# Fitting a minibinder to arylmalonate decarboxylase

A lone phenylalanine sits among alanines on a helix of bacterial arylmalonate decarboxylase, with several acidic side chains nearby. Our 74-residue minibinder meets this surface with two helices. All structures and outcomes here are computed, and none has been tested experimentally.

Target sequence: MKAVSLYSPYGWKAKIGLIVPSTNTINEPEFWRLASDGVTIHTARALLLGPATEASYFAMAAAVDGAAEEIATAEVDVVAYGCTSGSIICPLPELIQNMAEKTGRPAIATAGAVVAALRALGVTRIALGTPYVDFVNQAEVKFLEDYGFSVTSMHGLELGQTQEERRGIGRVPPEAVFRMARAIDRPDAQAIFISCTNLATLDVIADIERELGKPVVTSNQACFWACMRLLGLKTPTVGYGTLLEHYLDPIGPADWAVAPPTRKAA

Starting binder: MSEFRKKILKAYERFVEIIKGLSDDQRYEKKRQFYRNMIKFKKLREDSGEITEAEEIEKMEEFLDEVEEFAKKQ

In silico complex, binder last:
């Protein structure tokens, strides 16, 4: 007998494919908390082993290809790579393009979502908070500068050198994130960016915005935001900062497609 | 960690060392080439079975030899 019903209580508005580093325990729960009725999160994991090095990030990026293939079989509507540092250290355009080609769907990586979010907010001077070690933080500052942003202040929690420390990022209490945001704020910063998809941030975004009077962008907030905007969904998500409440226009590749502008004409 | 994963990670570590002395623009472009080759060789093994794990490492090392030659000219 042919089923007449096309109804499902899950994913009827959107199915978001989310690829996370294998040690990450925060990205998926935060996406589920942001998901409105009819939006579902479908997660695959990219293996991340060993110390925090550029080589380990490349190895994880190689695993993203297989994770995208797996998620593609679920016919998700959009695919996100849930690693801020990985999408900064590895080439952002190729990461996004490969996921899009593999799935046949719009794709985003977290660093691209952050760029799009900051551009939507119209800010260029940002205060940066991270849980990372120095080489990752320096790569992030360079990345942001290459995309036209100025980092007014930066603080890193110096976690993630080892695999145990990376898992420990997920245990940083939101209150510590709030204190970090306050400590990095400067009068000339237009927004606060809290970087990392394995850092629990949702409980404090609104409080930070209220305390500092400035927009807050977090990696998971921006990445979820980008997924919804890529799908053309204008549903606001209330309680998690002005980005998700008021910046609801569609986005596309032009909002993050620019490679770092180091170009002299060839 | 399997022997293959150890060897492929060492190849990636070699890449990172080779490009350290390049300019920012050159490092960026070599990372793009590296990513594309990494995915291409992985697909040859995983999707089509055309090459073995050992051959994937060989192809990556051949690419790294080319990058190293490029870096020496800088």
């Amino acid at each position: 007998m042919k089923a007449v019903s096309l109804y499902s209580p899950y994913g009827w508005k959107a199915k978001i494919g989310l690829i996370v580093p294998s040690t990450n325990t925060i990205n998926e729960p935060e996406f589920w908390r942001l998901a409105s009725d009819g939006v579902t999160i479908h997660t695959a994991r990219a293996l991340l082993l060993g110390p925090a090095t550029e080589a380990s990030y490349f190895a994880m990026a190689a695993a993203v290809d297989g994770a995208a293939e797996e998620i593609a079989t679920a016919e998700v509507d959009v695919v996100a790579y849930g690693c801020t540092s990985g999408s900064i250290i590895c080439p952002l355009p190729e990461l996004i393009q490969n996921m899009a080609e593999k799935t046949g769907r719009p794709a985003i990586a977290t660093a691209g979502a952050v760029v799009a979010a900051l551009r939507a907010l119209g800010v260029t001077r940002i205060a940066l908070g991270t849980p990372y070690v120095d080489f990752v933080n320096q790569a992030e500052v360079k990345f942001l500068e290459d995309y036209g942003f100025s980092v007014t202040s930066m603080h890193g929690l110096e976690l993630g050198q080892t695999q145990e420390e990376r898992r420990g990022i997920g245990r940083v209490p939101p209150e510590a994130v709030f204190r970090m945001a306050r400590a990095i704020d400067r009068p000339d910063a237009q927004a606060i960016f809290i970087s990392c998809t394995n850092l629990a941030t949702l409980d404090v975004i609104a409080d930070i915005e209220r305390e500092l009077g400035k927009p807050v962008v977090t990696s998971n907030q921006a990445c979820f935001w980008a997924c919804m905007r890529l799908l053309g969904l204008k549903t606001p998500t209330v309680g998690y900062g002005t980005l998700l409440e008021h910046y609801l226009d569609p986005i596309g590749p032009a909002d993050w497609a620019v490679a770092p502008p180091t170009r002299k004409a060839a | 960690m399997s022997e293959f994963r150890k060897k492929i990670l060492k190849a990636y570590e070699r890449f990172v060392e080779i490009i350290k002395g390049l300019s920012d623009d050159q490092r960026y472009e070599k990372k793009r080439q590296f990513y594309r080759n990494m995915i291409k060789f992985k697909k040859l093994r995983e999707d089509s079975g055309e090459i073995t794990e050992a051959e994937e490492i060989e192809k990556m090392e051949e690419f790294l030899d080319e990058v190293e030659e490029f870096a020496k000219k800088q």

The binder's first helix covers target Ala55 and Phe58, while its second reaches Asp65, Glu94 and Lys102. Below, residues numbered up to 47 are the binder's, and higher numbers are the target's. Each candidate is built from the best design so far, the incumbent, and compared with it.

## 1. Met38 and Asp47

Problem: Would phenylalanine in place of Met38, with glutamate in place of Asp47, help or hurt the predicted interaction?

Solution: Hurt, badly. Phe38 keeps Ala62 but loses Ala61, and binder Phe34 leaves Phe58. Glu47 keeps the same charged neighbours, so the bulky ring is the likelier, though unproven, culprit.

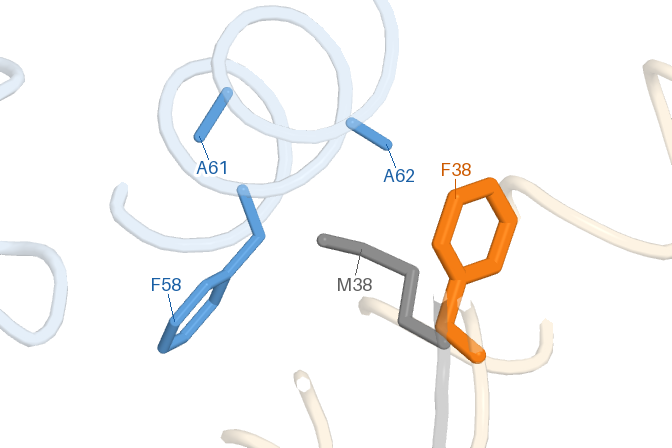
Phenylalanine (orange) in place of Met38 (gray), with target Phe58, Ala61 and Ala62 (blue). The close-ups each come from a single predicted structure, whose polar contacts are dashed; the text follows the consensus of the predictions, so the two can differ.

## 2. Tyr35

Problem: With phenylalanine in place of Tyr35, what binding outcome would you anticipate?

Solution: A predicted improvement, making this the incumbent. The second-helix ring keeps Pro91, Glu94 and Leu95 and trades Asn98 for Ala61. Shedding the hydroxyl probably suits this largely nonpolar patch.

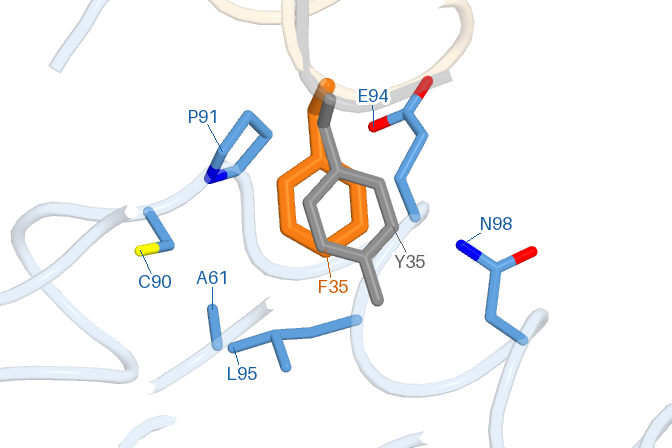
Phenylalanine in place of Tyr35, near target Ala61, Pro91, Leu95 and Asn98.

## 3. Glu13 and Met38

Problem: Is a candidate with aspartate in place of Glu13 and phenylalanine in place of Met38 predicted to bind better?

Solution: No, far worse. The original residues graze Ala55 and rest against Ala62, respectively, but this candidate cannot be placed reliably. Phe38 again draws suspicion without being tested alone.

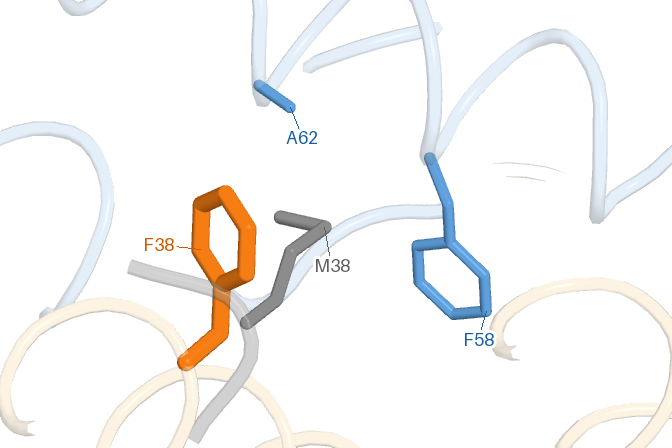
Phenylalanine in place of Met38, with target Phe58 and Ala62.

## 4. Leu9 and Arg27

Problem: Which way does predicted binding move with isoleucine in place of Leu9 and lysine in place of Arg27?

Solution: Sharply downward. Position 9 loses a faint contact with Ser56, and neither residue at 27 steadily engages the target. Elsewhere, binder Lys31 leaves Phe58 and Ile39 leaves Asn98, suggesting an indirect effect.

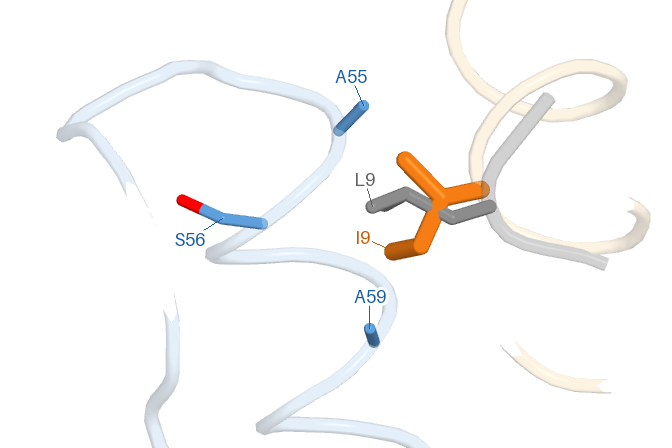
Isoleucine in place of Leu9, beside target Ala55, Ser56 and Ala59.

## 5. Leu9

Problem: Were the binder to carry aspartate in place of Leu9, how would it fare?

Solution: Worse than the incumbent, by prediction. Leucine brushes Ala55, Ser56 and Ala59 from the first helix, whereas aspartate grazes only Ala59. Its charge probably finds little compensation beside those alanines.

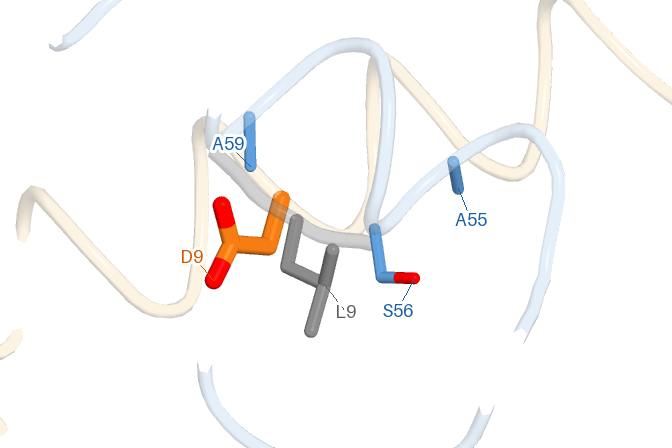
Aspartate in place of Leu9, beside target Ala55, Ser56 and Ala59.

## 6. Glu13 and Arg27

Problem: Are arginine in place of Glu13 and methionine in place of Arg27 predicted to strengthen binding?

Solution: No, it appears weaker. Position 13 still skims Ala55, and 27 still lacks a steady partner. Binder Lys31 loses Phe58, but the contacts explain little.

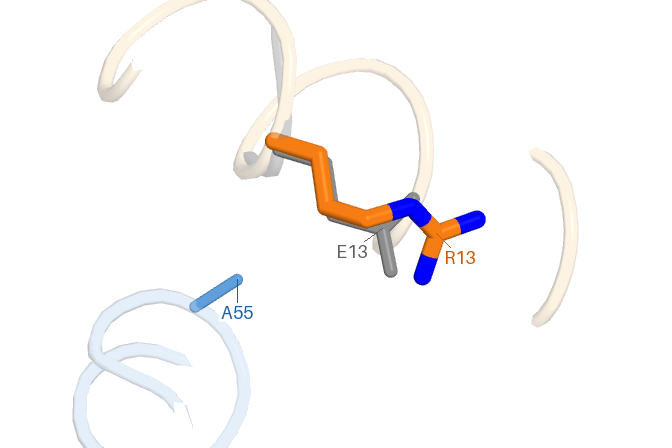
Arginine in place of Glu13, near target Ala55.

## 7. Tyr28

Problem: Would proline in place of Tyr28 help or hurt modelled binding?

Solution: Hurt, greatly. Tyrosine's contact with Ala266 disappears, as does the salt bridge from binder Asp24 to Lys142. Proline cannot donate a backbone hydrogen bond and may distort the second helix.

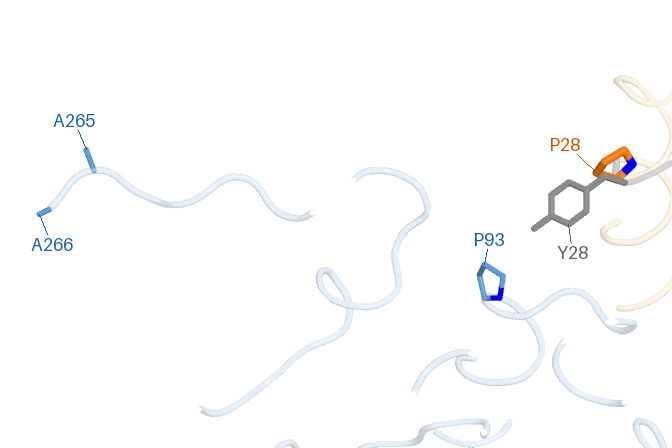
Proline in place of Tyr28, with target Pro93, Ala265 and Ala266.

## 8. Lys42

Problem: What would you anticipate for binding with serine in place of Lys42?

Solution: A predicted decline. Lysine lies against Ala62, presumably using its long hydrocarbon stem, and serine seems too short to reach. New packing by binder Phe35 and Met38 apparently does not compensate.

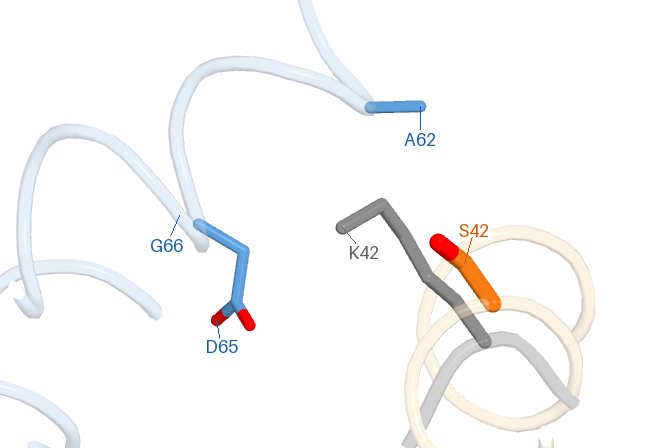
Serine in place of Lys42, near target Ala62 and Asp65.

## 9. Lys31 and Arg32

Problem: Do isoleucine in place of Lys31 and glutamine in place of Arg32 make a better binder?

Solution: No, it is predicted to be far worse. Their respective salt bridges to Glu54 and Glu94 vanish and the binder shifts, with Ile31 meeting Leu231 and Gln32 hydrogen-bonding to Arg105. The two charges probably help position the helix.

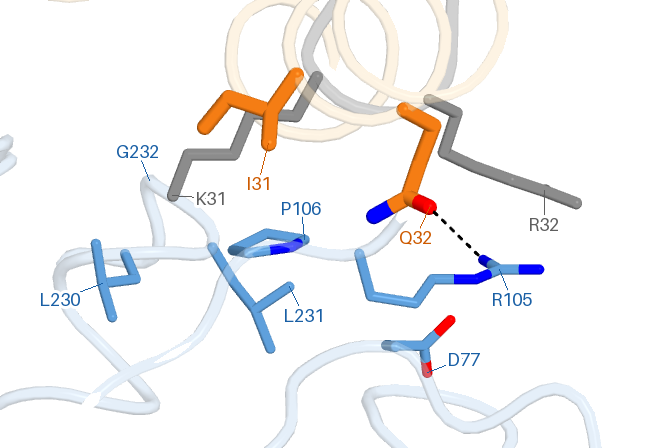
Isoleucine and glutamine in place of Lys31 and Arg32, near target Arg105 and Leu231, with the old binder overlaid on the new pose.

## 10. Val16 and Arg32

Problem: Where does predicted binding go with alanine in place of Val16 and glutamate in place of Arg32?

Solution: Steeply downward. Ala16 loses only a light touch on Ala55, while Glu32 sets a negative charge against Glu94, formerly a salt-bridge partner. Repulsion is a plausible cause, although both replacements could contribute.

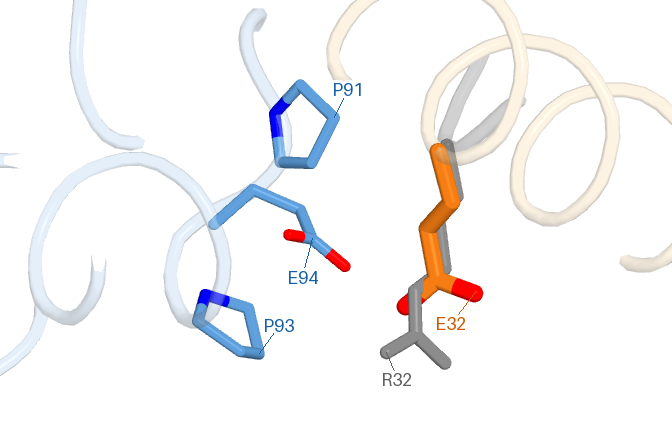
Glutamate in place of Arg32, beside target Pro91 and Glu94.

## 11. Arg32

Problem: How would the binder fare with histidine in place of Arg32?

Solution: Likely worse than the incumbent. Histidine keeps Pro91, adds Pro93 and hydrogen-bonds to Glu94, but that salt bridge is gone, along with binder Asp24's to Lys142. Histidine is mostly neutral, suggesting that charge matters here.

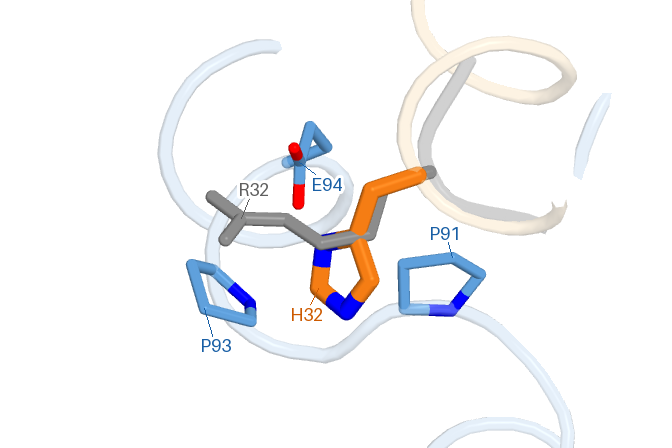
Histidine in place of Arg32, beside target Pro91, Pro93 and Glu94.

## 12. Val16 and Lys43

Problem: Are serine in place of Val16 and arginine in place of Lys43 predicted to strengthen binding?

Solution: Yes, and this becomes the incumbent. Valine only grazes Glu54, whereas serine hydrogen-bonds to it. Lysine scarcely reaches Asp65, whereas arginine forms salt bridges with Asp65 and Glu101 and a hydrogen bond to Asn98's backbone, despite lying against positive Lys102. Either replacement, or both, may supply the gain.

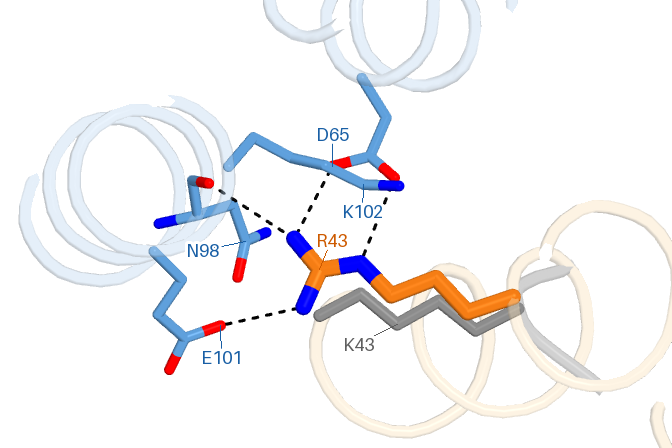
Arginine in place of Lys43, among target Asp65, Asn98, Glu101 and Lys102.

## 13. Lys42 and Arg43

Problem: Would isoleucine in place of Lys42 and asparagine in place of Arg43 help or hurt predicted binding?

Solution: Hurt, severely. Ile42 still meets Ala62, but Asn43 exchanges arginine's network for a hydrogen bond to Lys102. Binder Glu46 also ends up near Asp65 and Glu69, possibly adding repulsion.

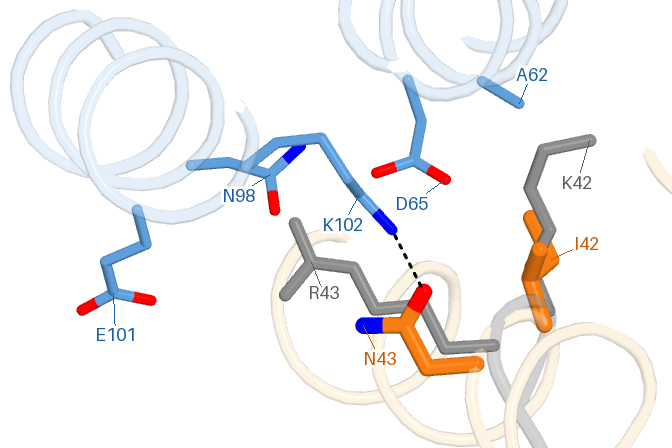
Isoleucine and asparagine in place of Lys42 and Arg43, near target Ala62, Asp65 and Lys102.

## 14. Arg43

Problem: What binding outcome would you expect from leucine in place of Arg43?

Solution: A large predicted decline. Leucine merely brushes Asp65 and cannot pair with it or Glu101. This single replacement suggests that arginine's polar network is important to the incumbent.

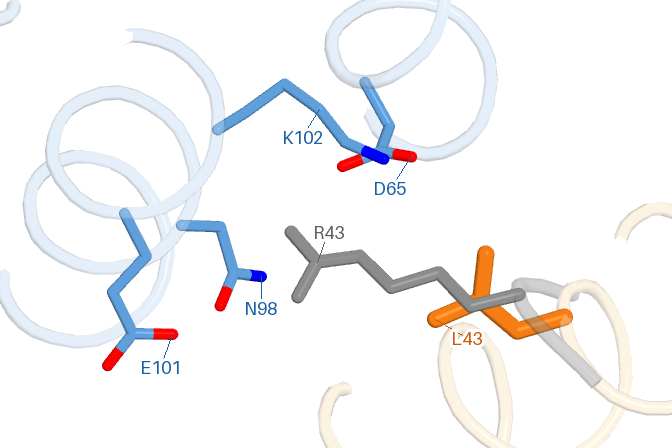
Leucine in place of Arg43, near target Asp65 and Glu101.

## 15. Gln26 and Phe34

Problem: Do glutamate in place of Gln26 and leucine in place of Phe34 make a better binder?

Solution: No, it is predicted to be comparable, so the incumbent stays. Position 26 has no lasting target contact either way. Leucine preserves the packing against Phe58, so an aromatic ring seems optional at 34.

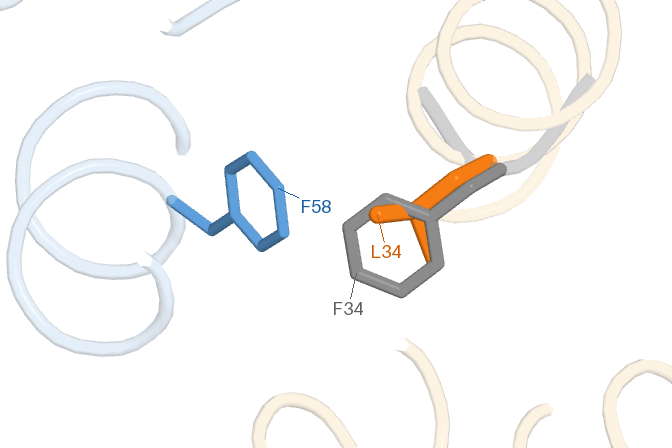
Leucine in place of Phe34, beside target Phe58.

## 16. Asp47

Problem: Which way does modelled binding move with serine in place of Asp47?

Solution: It stays about flat, and the incumbent remains. The salt bridge to Lys102 becomes a hydrogen bond, while a negative charge near Asp65 and Glu69 disappears. The loss and the relief may cancel.

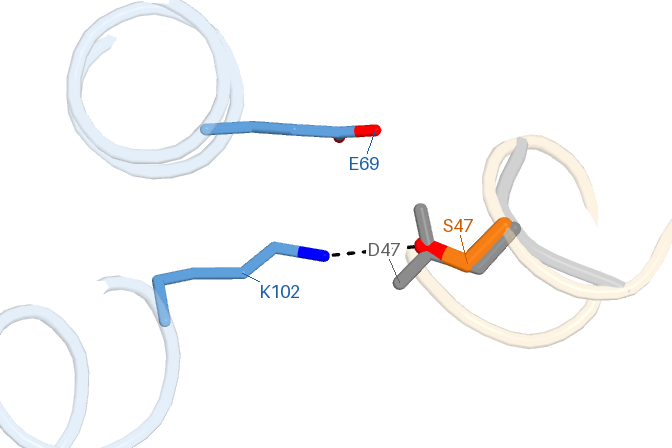
Serine in place of Asp47, near target Glu69 and Lys102.

## 17. Ser16 and Arg32

Problem: How would the binder fare with tyrosine in place of both Ser16 and Arg32?

Solution: Likely far worse than the incumbent. No dependable bound arrangement emerges. Bulky, neutral rings may be poor substitutes for the partners of Glu54 and Glu94, but their effects cannot be separated.

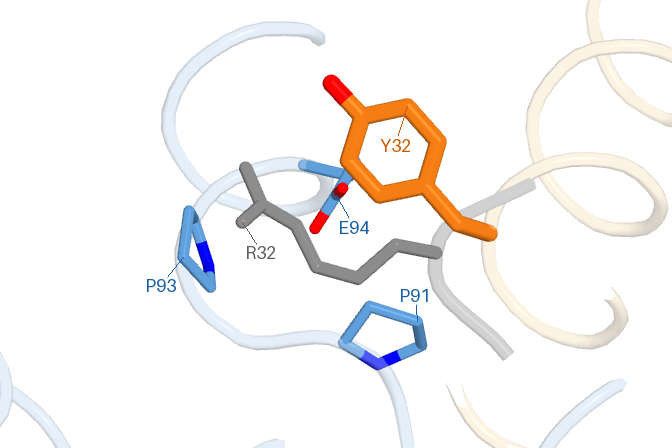
Tyrosine in place of Arg32, with target Pro91, Pro93 and Glu94.

## 18. Lys31

Problem: Is glutamate in place of Lys31 predicted to strengthen binding?

Solution: No, it appears much weaker. Lysine pairs with Glu54 and hydrogen-bonds to Ile89's backbone, while the candidate finds no convincing position on the target. The reversed charge probably repels Glu54.

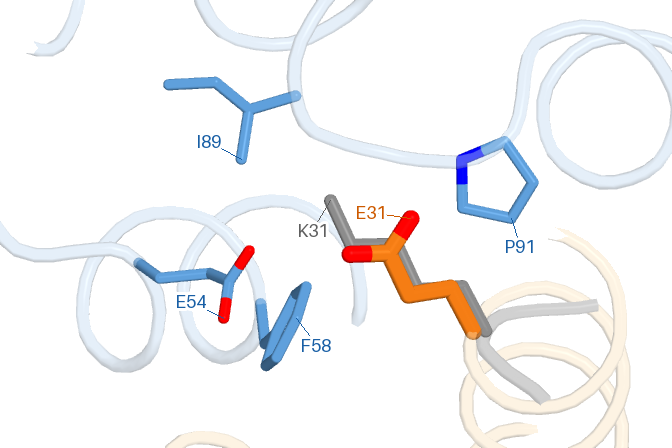
Glutamate in place of Lys31, overlaid on the earlier pose, near target Glu54, Phe58 and Ile89.

## What this target wants

The best design is candidate 12, predicted to bind far better than the start. It carries phenylalanine in place of Tyr35, serine in place of Val16 and arginine in place of Lys43.

Final binder: MSEFRKKILKAYERFSEIIKGLSDDQRYEKKRQFFRNMIKFKRLREDSGEITEAEEIEKMEEFLDEVEEFAKKQ

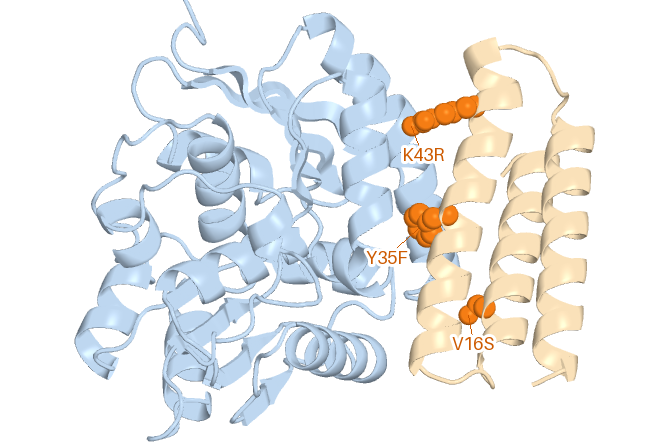
The final complex, with the target pale blue, the binder pale orange and the changed side chains as orange spheres.

The predictions favor positive side chains on the second helix facing the target's acids: Lys31 for Glu54, Arg32 for Glu94, and Arg43 for Asp65 and Glu101. On the first helix, a small hydrogen-bonding residue at 16 may help engage Glu54.

Between those charges, they favor nonpolar packing around target Phe58, Ala61 and Ala62, with phenylalanine at 35, methionine at 38 and either phenylalanine or leucine at 34. Leu9 and the long Lys42 look worth keeping, while position 47 tolerates serine. They argue against removing or reversing the charges at 31, 32 and 43, against proline at 28 or aspartate at 9, and, less certainly, against phenylalanine at 38.